Recognition of ribosomal protein uS8 by a helical minibinder

The target was bacterial uS8, a protein of the small ribosomal subunit. The sequence used, which may cover only part of the protein, was: MTDPIADFLTRIRNATTAQHRWVEIPASKLKARIALILKTKGYIKDFILVEDGKQGMLRLYLKYLSDGRLEFSQPHRGY

Its binding site was a largely helical surface, engaged by a 69-residue minibinder with this starting sequence: PLSKEERLRRALSKVQIKLFKELLDMLIEAVKKAKSEKEAEKEIEKLVSKKREEIIKVFKEIREAFKKQ

The predicted pose of the binder on its target:
Amino acid sequence: MTDPIADFLTRIRNATTAQHRWVEIPASKLKARIALILKTKGYIKDFILVEDGKQGMLRLYLKYLSDGRLEFSQPHRGY
Amino acid sequence: PLSKEERLRRALSKVQIKLFKELLDMLIEAVKKAKSEKEAEKEIEKLVSKKREEIIKVFKEIREAFKKQ
């Protein structure tokens, strides 16, 4: 029997290791509940449901404090 | 050289990433052992909440250490 929840979690872990900005996985009710838990507890930035004419895709935006974008108005130094 | 604020941000980010990956490994293992989706979801909620308490405590300790520098 396939284990889609373990695959979902593995994809998040691999994306985090590679420092990707987001990861996209086929949607399900359980995956969406897990994503909400992760967002509520501060582990991810956000998630959305992307409609694709099928079951949809969950897109999870990963959180990396060290790579946070500076505000729009910050000038370049020395260049 | 890095400011005190930037050093703190980097330290918190490294710890957050490390602890999140540890959590994901724990969740993967728990899901593989679960006999049903209901059991898996219950274990996930439990582990996520427990790990969050650990992360909050570690963040507090790091912030306190940086205040004393």

The site mixed hydrophobic residues, including L9, I12, L30, I34 and L65, with the aromatic Y43 and the basic R13, R33 and K41. The binder laid two helices against it. All structures and effects on binding described here were computed predictions, and none was measured. Each round mutated the best design so far, initially the starting sequence.

Round 1 introduced F20D and L24R into the binder's first helix, where F20 had rested against target I12 and Y43, and L24 against target I12 and R13. The prediction was that the pair greatly weakened binding. The binder could no longer be placed reliably on the target, so its new contacts were unknown. Burying charges in place of hydrophobic side chains was probably costly, although the blame could not be divided between them.

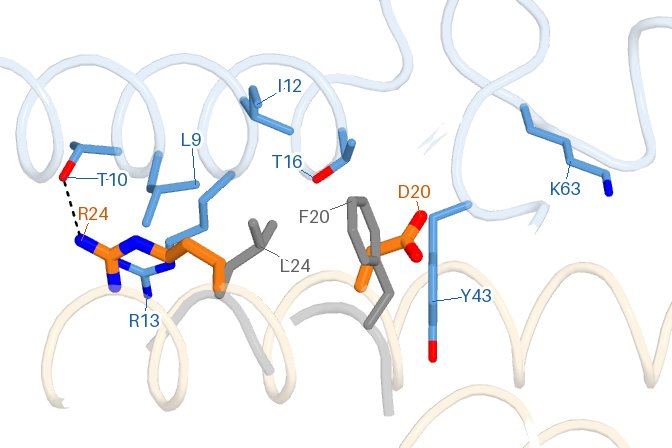
Binder mutations F20D and L24R near target I12, R13 and Y43, with old side chains in gray, new ones in orange and target residues in blue. Throughout, dashed lines are the polar contacts of just the one model drawn; the description keeps to bonds found in a majority of the models.

Round 2 made F20A alone, removing the ring that met target I12 and Y43. The binder bearing it was predicted to underperform the best design so far. A20 only grazed Y43, and binder I17 and K21 lost their contacts with target Y64 and T16. Since no charge had been added, the bulk of the ring itself appeared to matter.

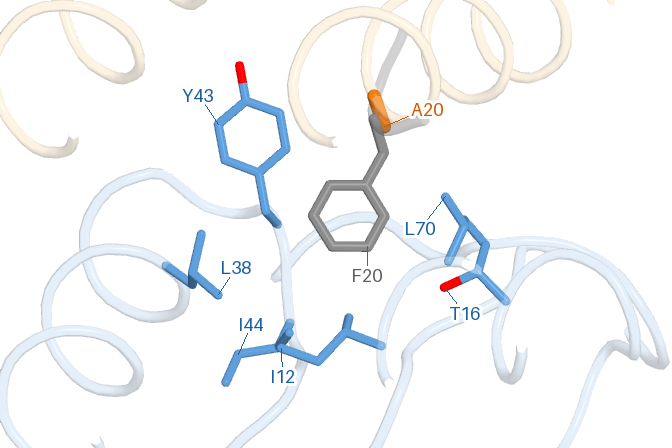
Binder mutation F20A beside target I12, T16, L38, Y43 and I44.

Round 3 combined I28V and E41D. Binder I28 had touched target L9 and T10, while E41, in the second helix, lay against target L30 and formed a salt bridge with R33. Following these mutations, the binder was predicted to bind far more weakly. V28 touched target A6 and L9 but not T10, and D41 kept the salt bridge without the packing. Each side chain was a carbon shorter, which suggested that reach mattered at one or both positions.

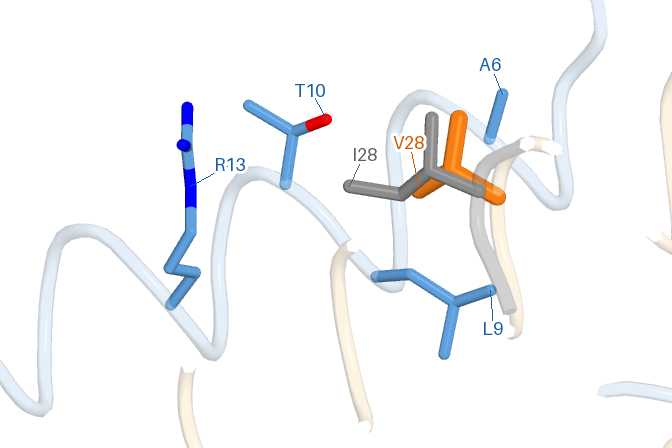
Binder mutation I28V beside target A6, L9 and T10.

Round 4 tried I28F, placing a ring where isoleucine had met target L9 and T10. The mutation was expected to weaken binding. F28 left both partners and settled against target A6, which binder V31 no longer touched. The ring probably fitted this space less well than the branched chain.

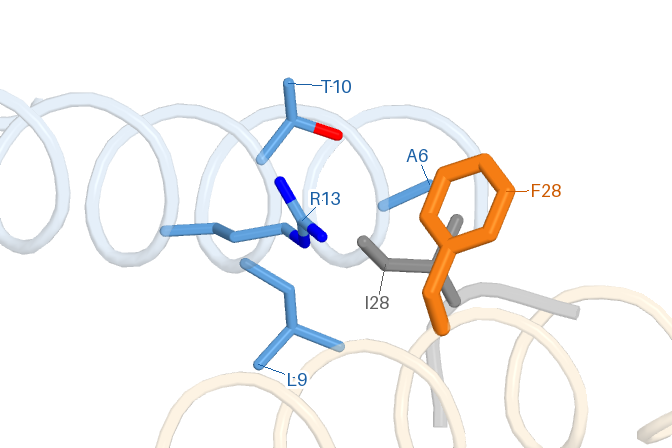
Binder mutation I28F beside target A6, L9 and T10.

Round 5 paired L23Y with L24E. Binder L23 had leaned on target Y43, and L24 on target I12 and R13. In the prediction, this binder fell far short of the best design so far. No dependable bound arrangement emerged. As in round 1, a charge at position 24 next to target I12 was a plausible cause, but neither round tested it alone.

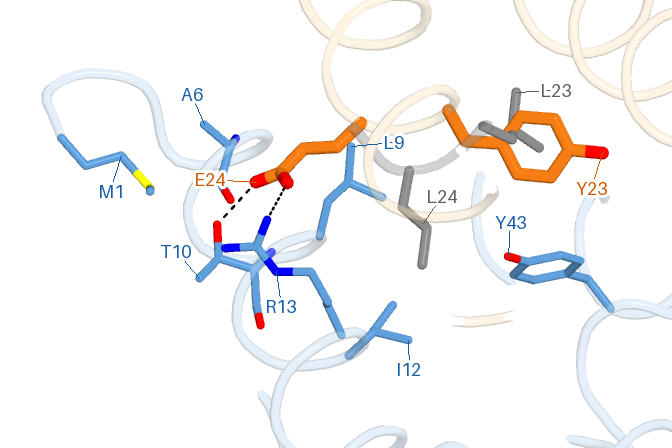
Binder mutations L23Y and L24E near target L9, I12, R13 and Y43.

Round 6 made L23F, replacing the leucine beside target Y43. After this mutation, modelled binding was weaker. F23 still met Y43, and the first helix gained contacts with target Q19 and L65 while binder K21 lost target T16. These mixed changes did not explain the decline.

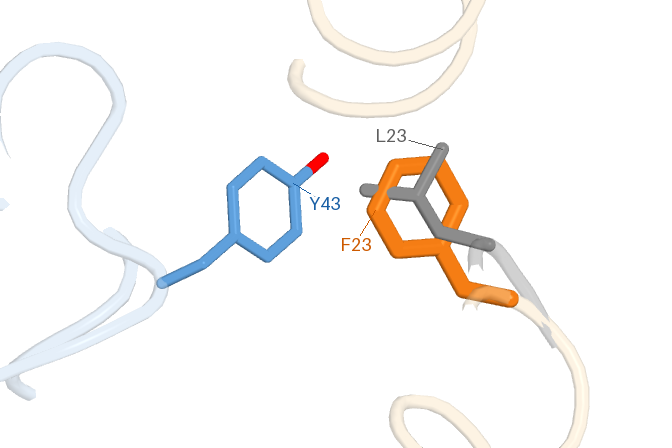
Binder mutation L23F beside target Y43.

Round 7 made R52K in the second helix. Binder R52 had lain against target K41, hydrogen bonded to its backbone, and made a backbone hydrogen bond with target Y43. The prediction was that R52K strengthened binding, and it was carried forward. K52 preserved these interactions, while binder Q16 and F59 gained contact with target L65, and F20 with target T16. The benefit may have come from a small adjustment in how the whole binder sat.

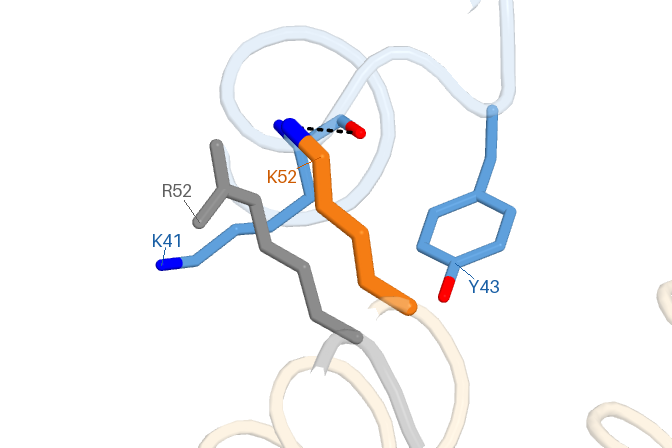
Binder mutation R52K beside target K41 and Y43.

Round 8 combined A40L and I55T. Binder A40 had no stable contact, and I55 touched target Y43 and F72. The binder bearing both was predicted to outperform the best design so far, and both were kept. L40 brushed target I5 and L30, and T55 hydrogen bonded to Y43 while staying against F72. A backbone hydrogen bond with Y43 passed from binder V48 to K51, and K52 lost its bond to the target K41 backbone. Either the new hydroxyl or the added hydrophobic reach could have helped.

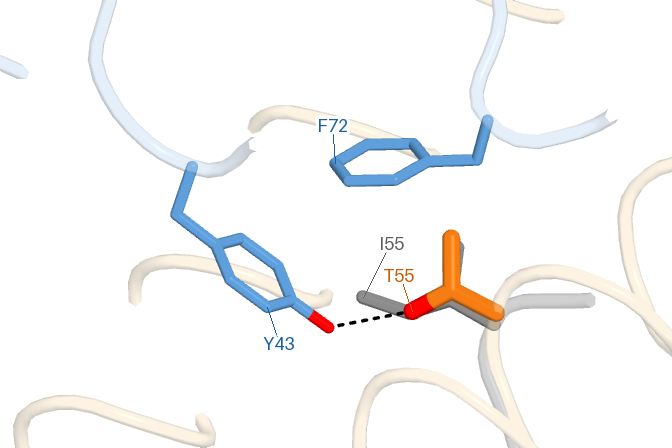
Binder mutation I55T beside target Y43 and F72.

Round 9 made R9M, at a binder residue that lightly touched target L65 and S66. Following it, predicted binding was about as strong as before, and R9 was retained. M9 grazed L65, and some packing on target L65 and F72 disappeared elsewhere. The charge at this edge seemed to contribute little.

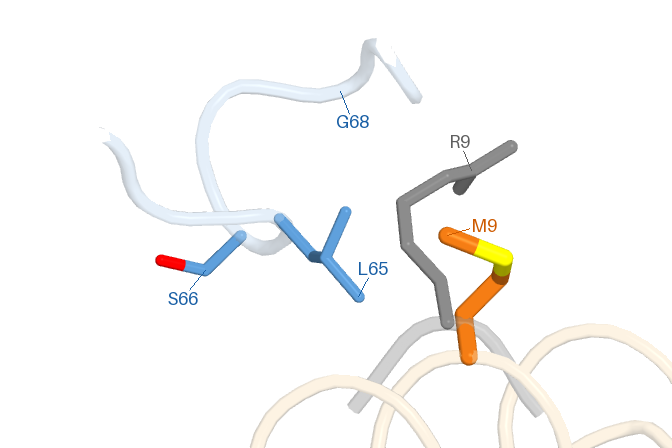
Binder mutation R9M beside target L65 and S66.

Round 10 paired S13N with K21V. Binder S13 had touched target L65, while K21 lay along target R13 and T16 and hydrogen bonded to T17. The pair was expected to strengthen binding and joined the best design so far. N13 kept the packing and added a hydrogen bond to the L65 backbone, whereas V21 touched only R13. The amide's new bond offered a likely explanation, though the valine could also have contributed.

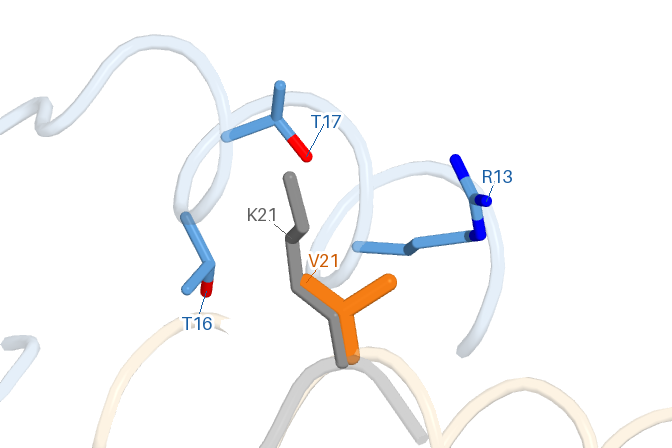
Binder mutation K21V beside target R13, T16 and T17.

Round 11 made E6Q and K46A, at binder positions with no lasting target contact. This binder was predicted to perform much like the best design so far and was not adopted. Neither new side chain engaged the target, which probably accounted for the result.

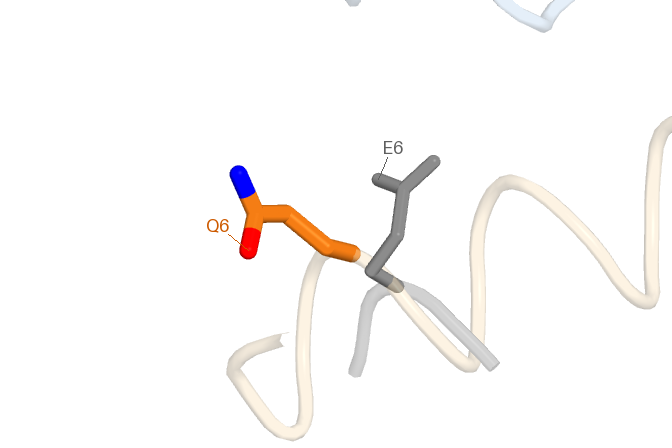
Binder mutation E6Q, with no target residue near enough to be drawn.

Round 12 combined E37R and L40F. Binder E37 had rested on target L30, and L40 had skimmed target I5 and L30. With these mutations, computed binding remained about the same, and neither was kept. R37 added a salt bridge with target D3, and F40 fitted against target I5, L30 and I34. The added contacts brought no evident gain, perhaps because a salt bridge at the rim competes with water.

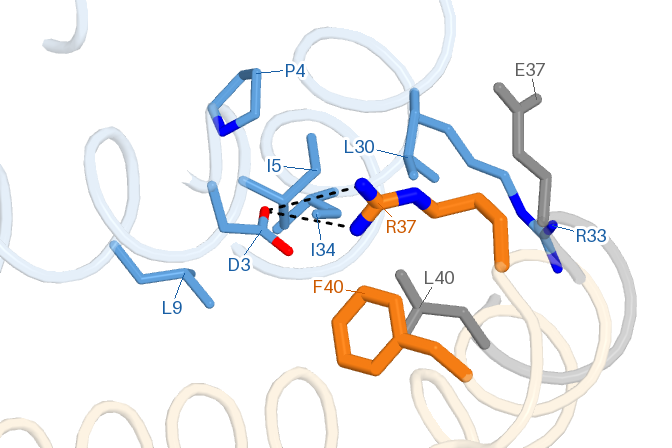
Binder mutations E37R and L40F near target D3, I5, L30 and I34.

Round 13 made F20Y and K52L. Binder F20 had contacted target I12, T16 and Y43, and K52 had contacted target K41 and Y43. The prediction was that the pair greatly weakened binding. L52 preserved the lysine's contacts, but Y20 lost I12, and binder T55 lost its hydrogen bond to Y43. The tyrosine hydroxyl may have been poorly accommodated in this hydrophobic patch.

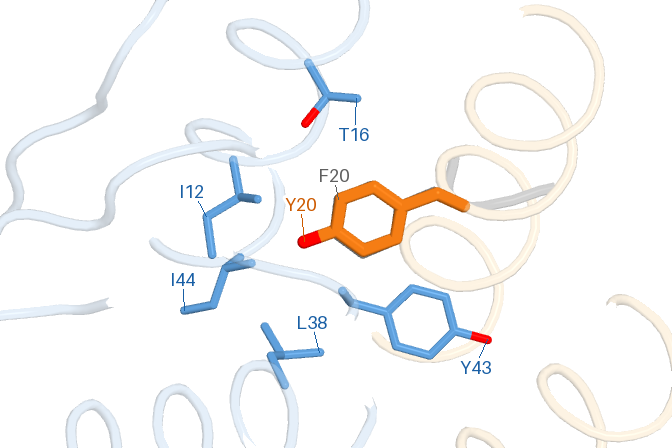
Binder mutation F20Y beside target I12, T16, L38, Y43 and I44.

Round 14 made E5R, reversing the charge of a binder residue without a regular partner on the target. The resulting binder roughly matched the best design so far in the prediction and was set aside. R5 found no stable partner either, so its charge probably had little influence.

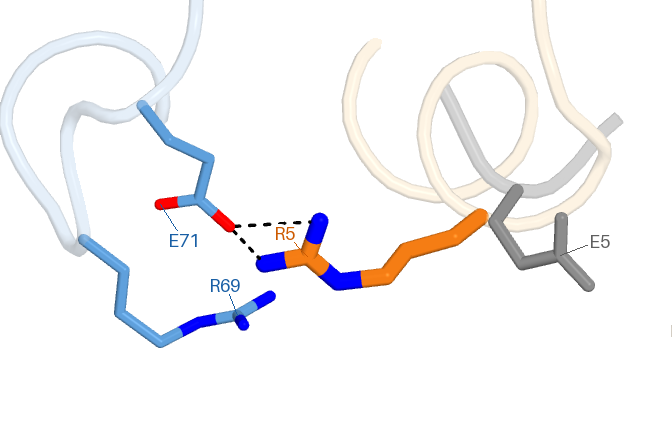
Binder mutation E5R with target R69 and E71.

Round 15 paired E37S with K52L, altering the binder residues next to target L30 and to target K41 and Y43, respectively. Afterwards the binder was predicted to bind about as strongly as before, and the pair was not retained. S37 only brushed L30, while L52 lay against K41 and Y43 and kept the backbone hydrogen bond. This apparent tolerance of leucine pointed to F20Y as the main liability in round 13.

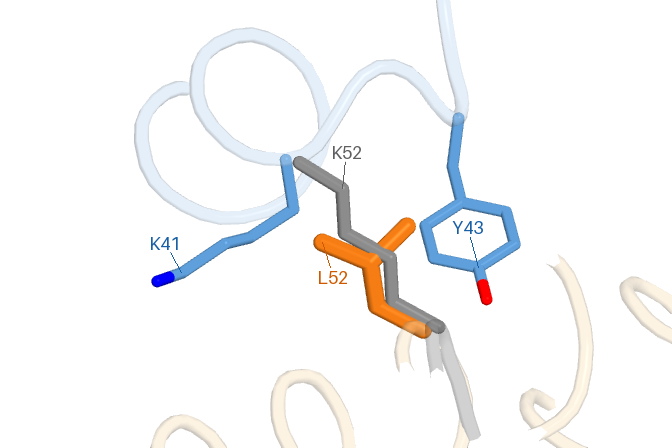
Binder mutation K52L beside target K41 and Y43.

Round 16 combined V31R and L40E. Binder V31 had sat against target I5 and A6, and L40 had lightly met target I5 and L30. The mutations were expected to weaken binding. R31 kept the valine's partners and formed a salt bridge with target D3, and E40 still grazed I5 and L30. The cost of putting charge beside these hydrophobic residues, at either position, probably outweighed the bridge.

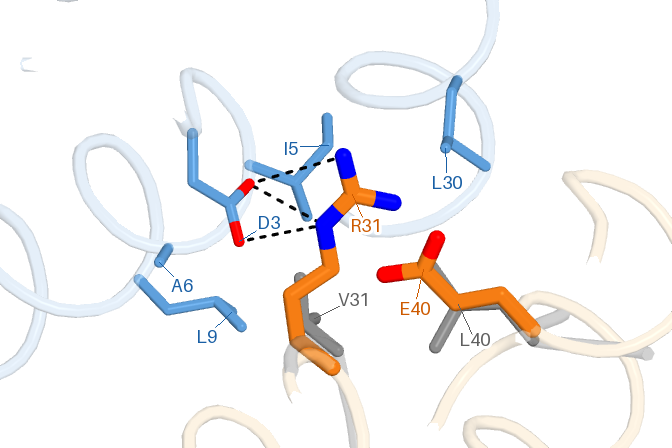
Binder mutations V31R and L40E near target D3, I5, A6 and L30.

Round 17 made N13E and K52V. Binder N13 had hydrogen bonded to the backbone of target L65, and K52 had engaged target K41 and Y43. The binder bearing them was predicted to underperform the best design so far. V52 retained the lysine's contacts, whereas E13 touched L65 without the hydrogen bond. Glutamate cannot donate a hydrogen bond as asparagine does, making N13E the likelier cause, although it was not tested alone.

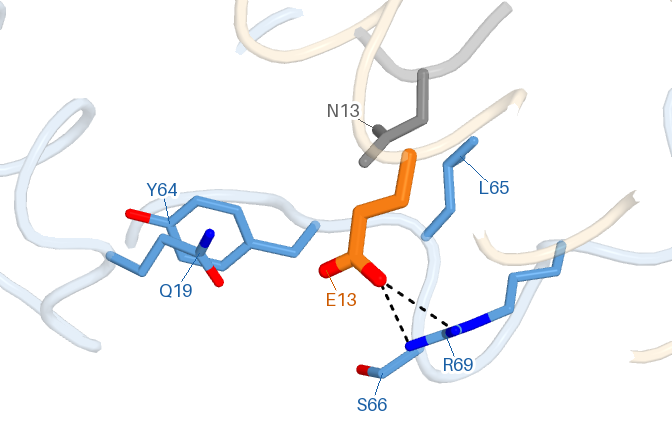
Binder mutation N13E near target Y64, L65 and S66.

The best design overall came from round 10 and carried S13N, K21V, A40L, R52K and I55T. It was predicted to bind far better than the starting design, with a confidently modelled interface. Its sequence was: PLSKEERLRRALNKVQIKLFVELLDMLIEAVKKAKSEKELEKEIEKLVSKKKEETIKVFKEIREAFKKQ

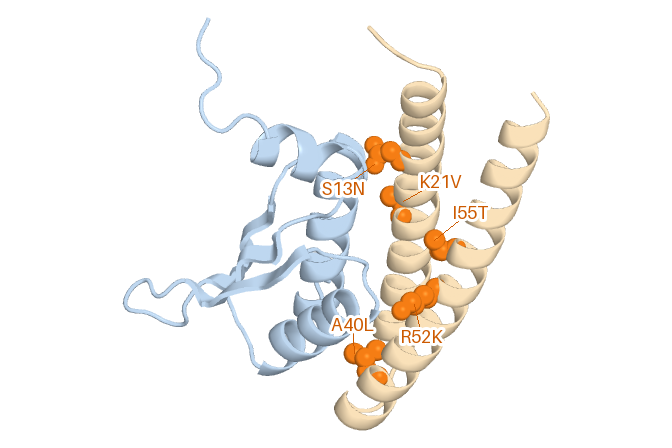
The whole final complex, with the target in pale blue, the binder in pale orange and side chains that differ from the start as orange spheres.

Taken together, the predictions favored a hydrophobic face on the binder's first helix: phenylalanine at 20 against target I12, T16 and Y43, leucines at 23 and 24 against target Y43 and I12, and isoleucine at 28 against target L9 and T10. Around it, the favored design had valine at 31 and salt bridges from binder D25 and E41 to target R33. Lysine was preferred to arginine at 52, where leucine also seemed acceptable. Hydrogen bonds from binder N13 to the target L65 backbone and from T55 to target Y43 accompanied gains, though they arrived together with V21 and L40, respectively.

The predictions disfavored shrinking binder F20 or placing phenylalanine at 23 or 28. On the evidence of paired mutations, they also disfavored polar groups at 20, charge at 24, charges at 31 and 40, shorter side chains at 28 and 41, and loss of the hydrogen bond donor at 13. Mutations at the peripheral binder positions 5, 6, 9, 37 and 46 made little predicted difference, and neither design with a salt bridge to target D3 came out ahead.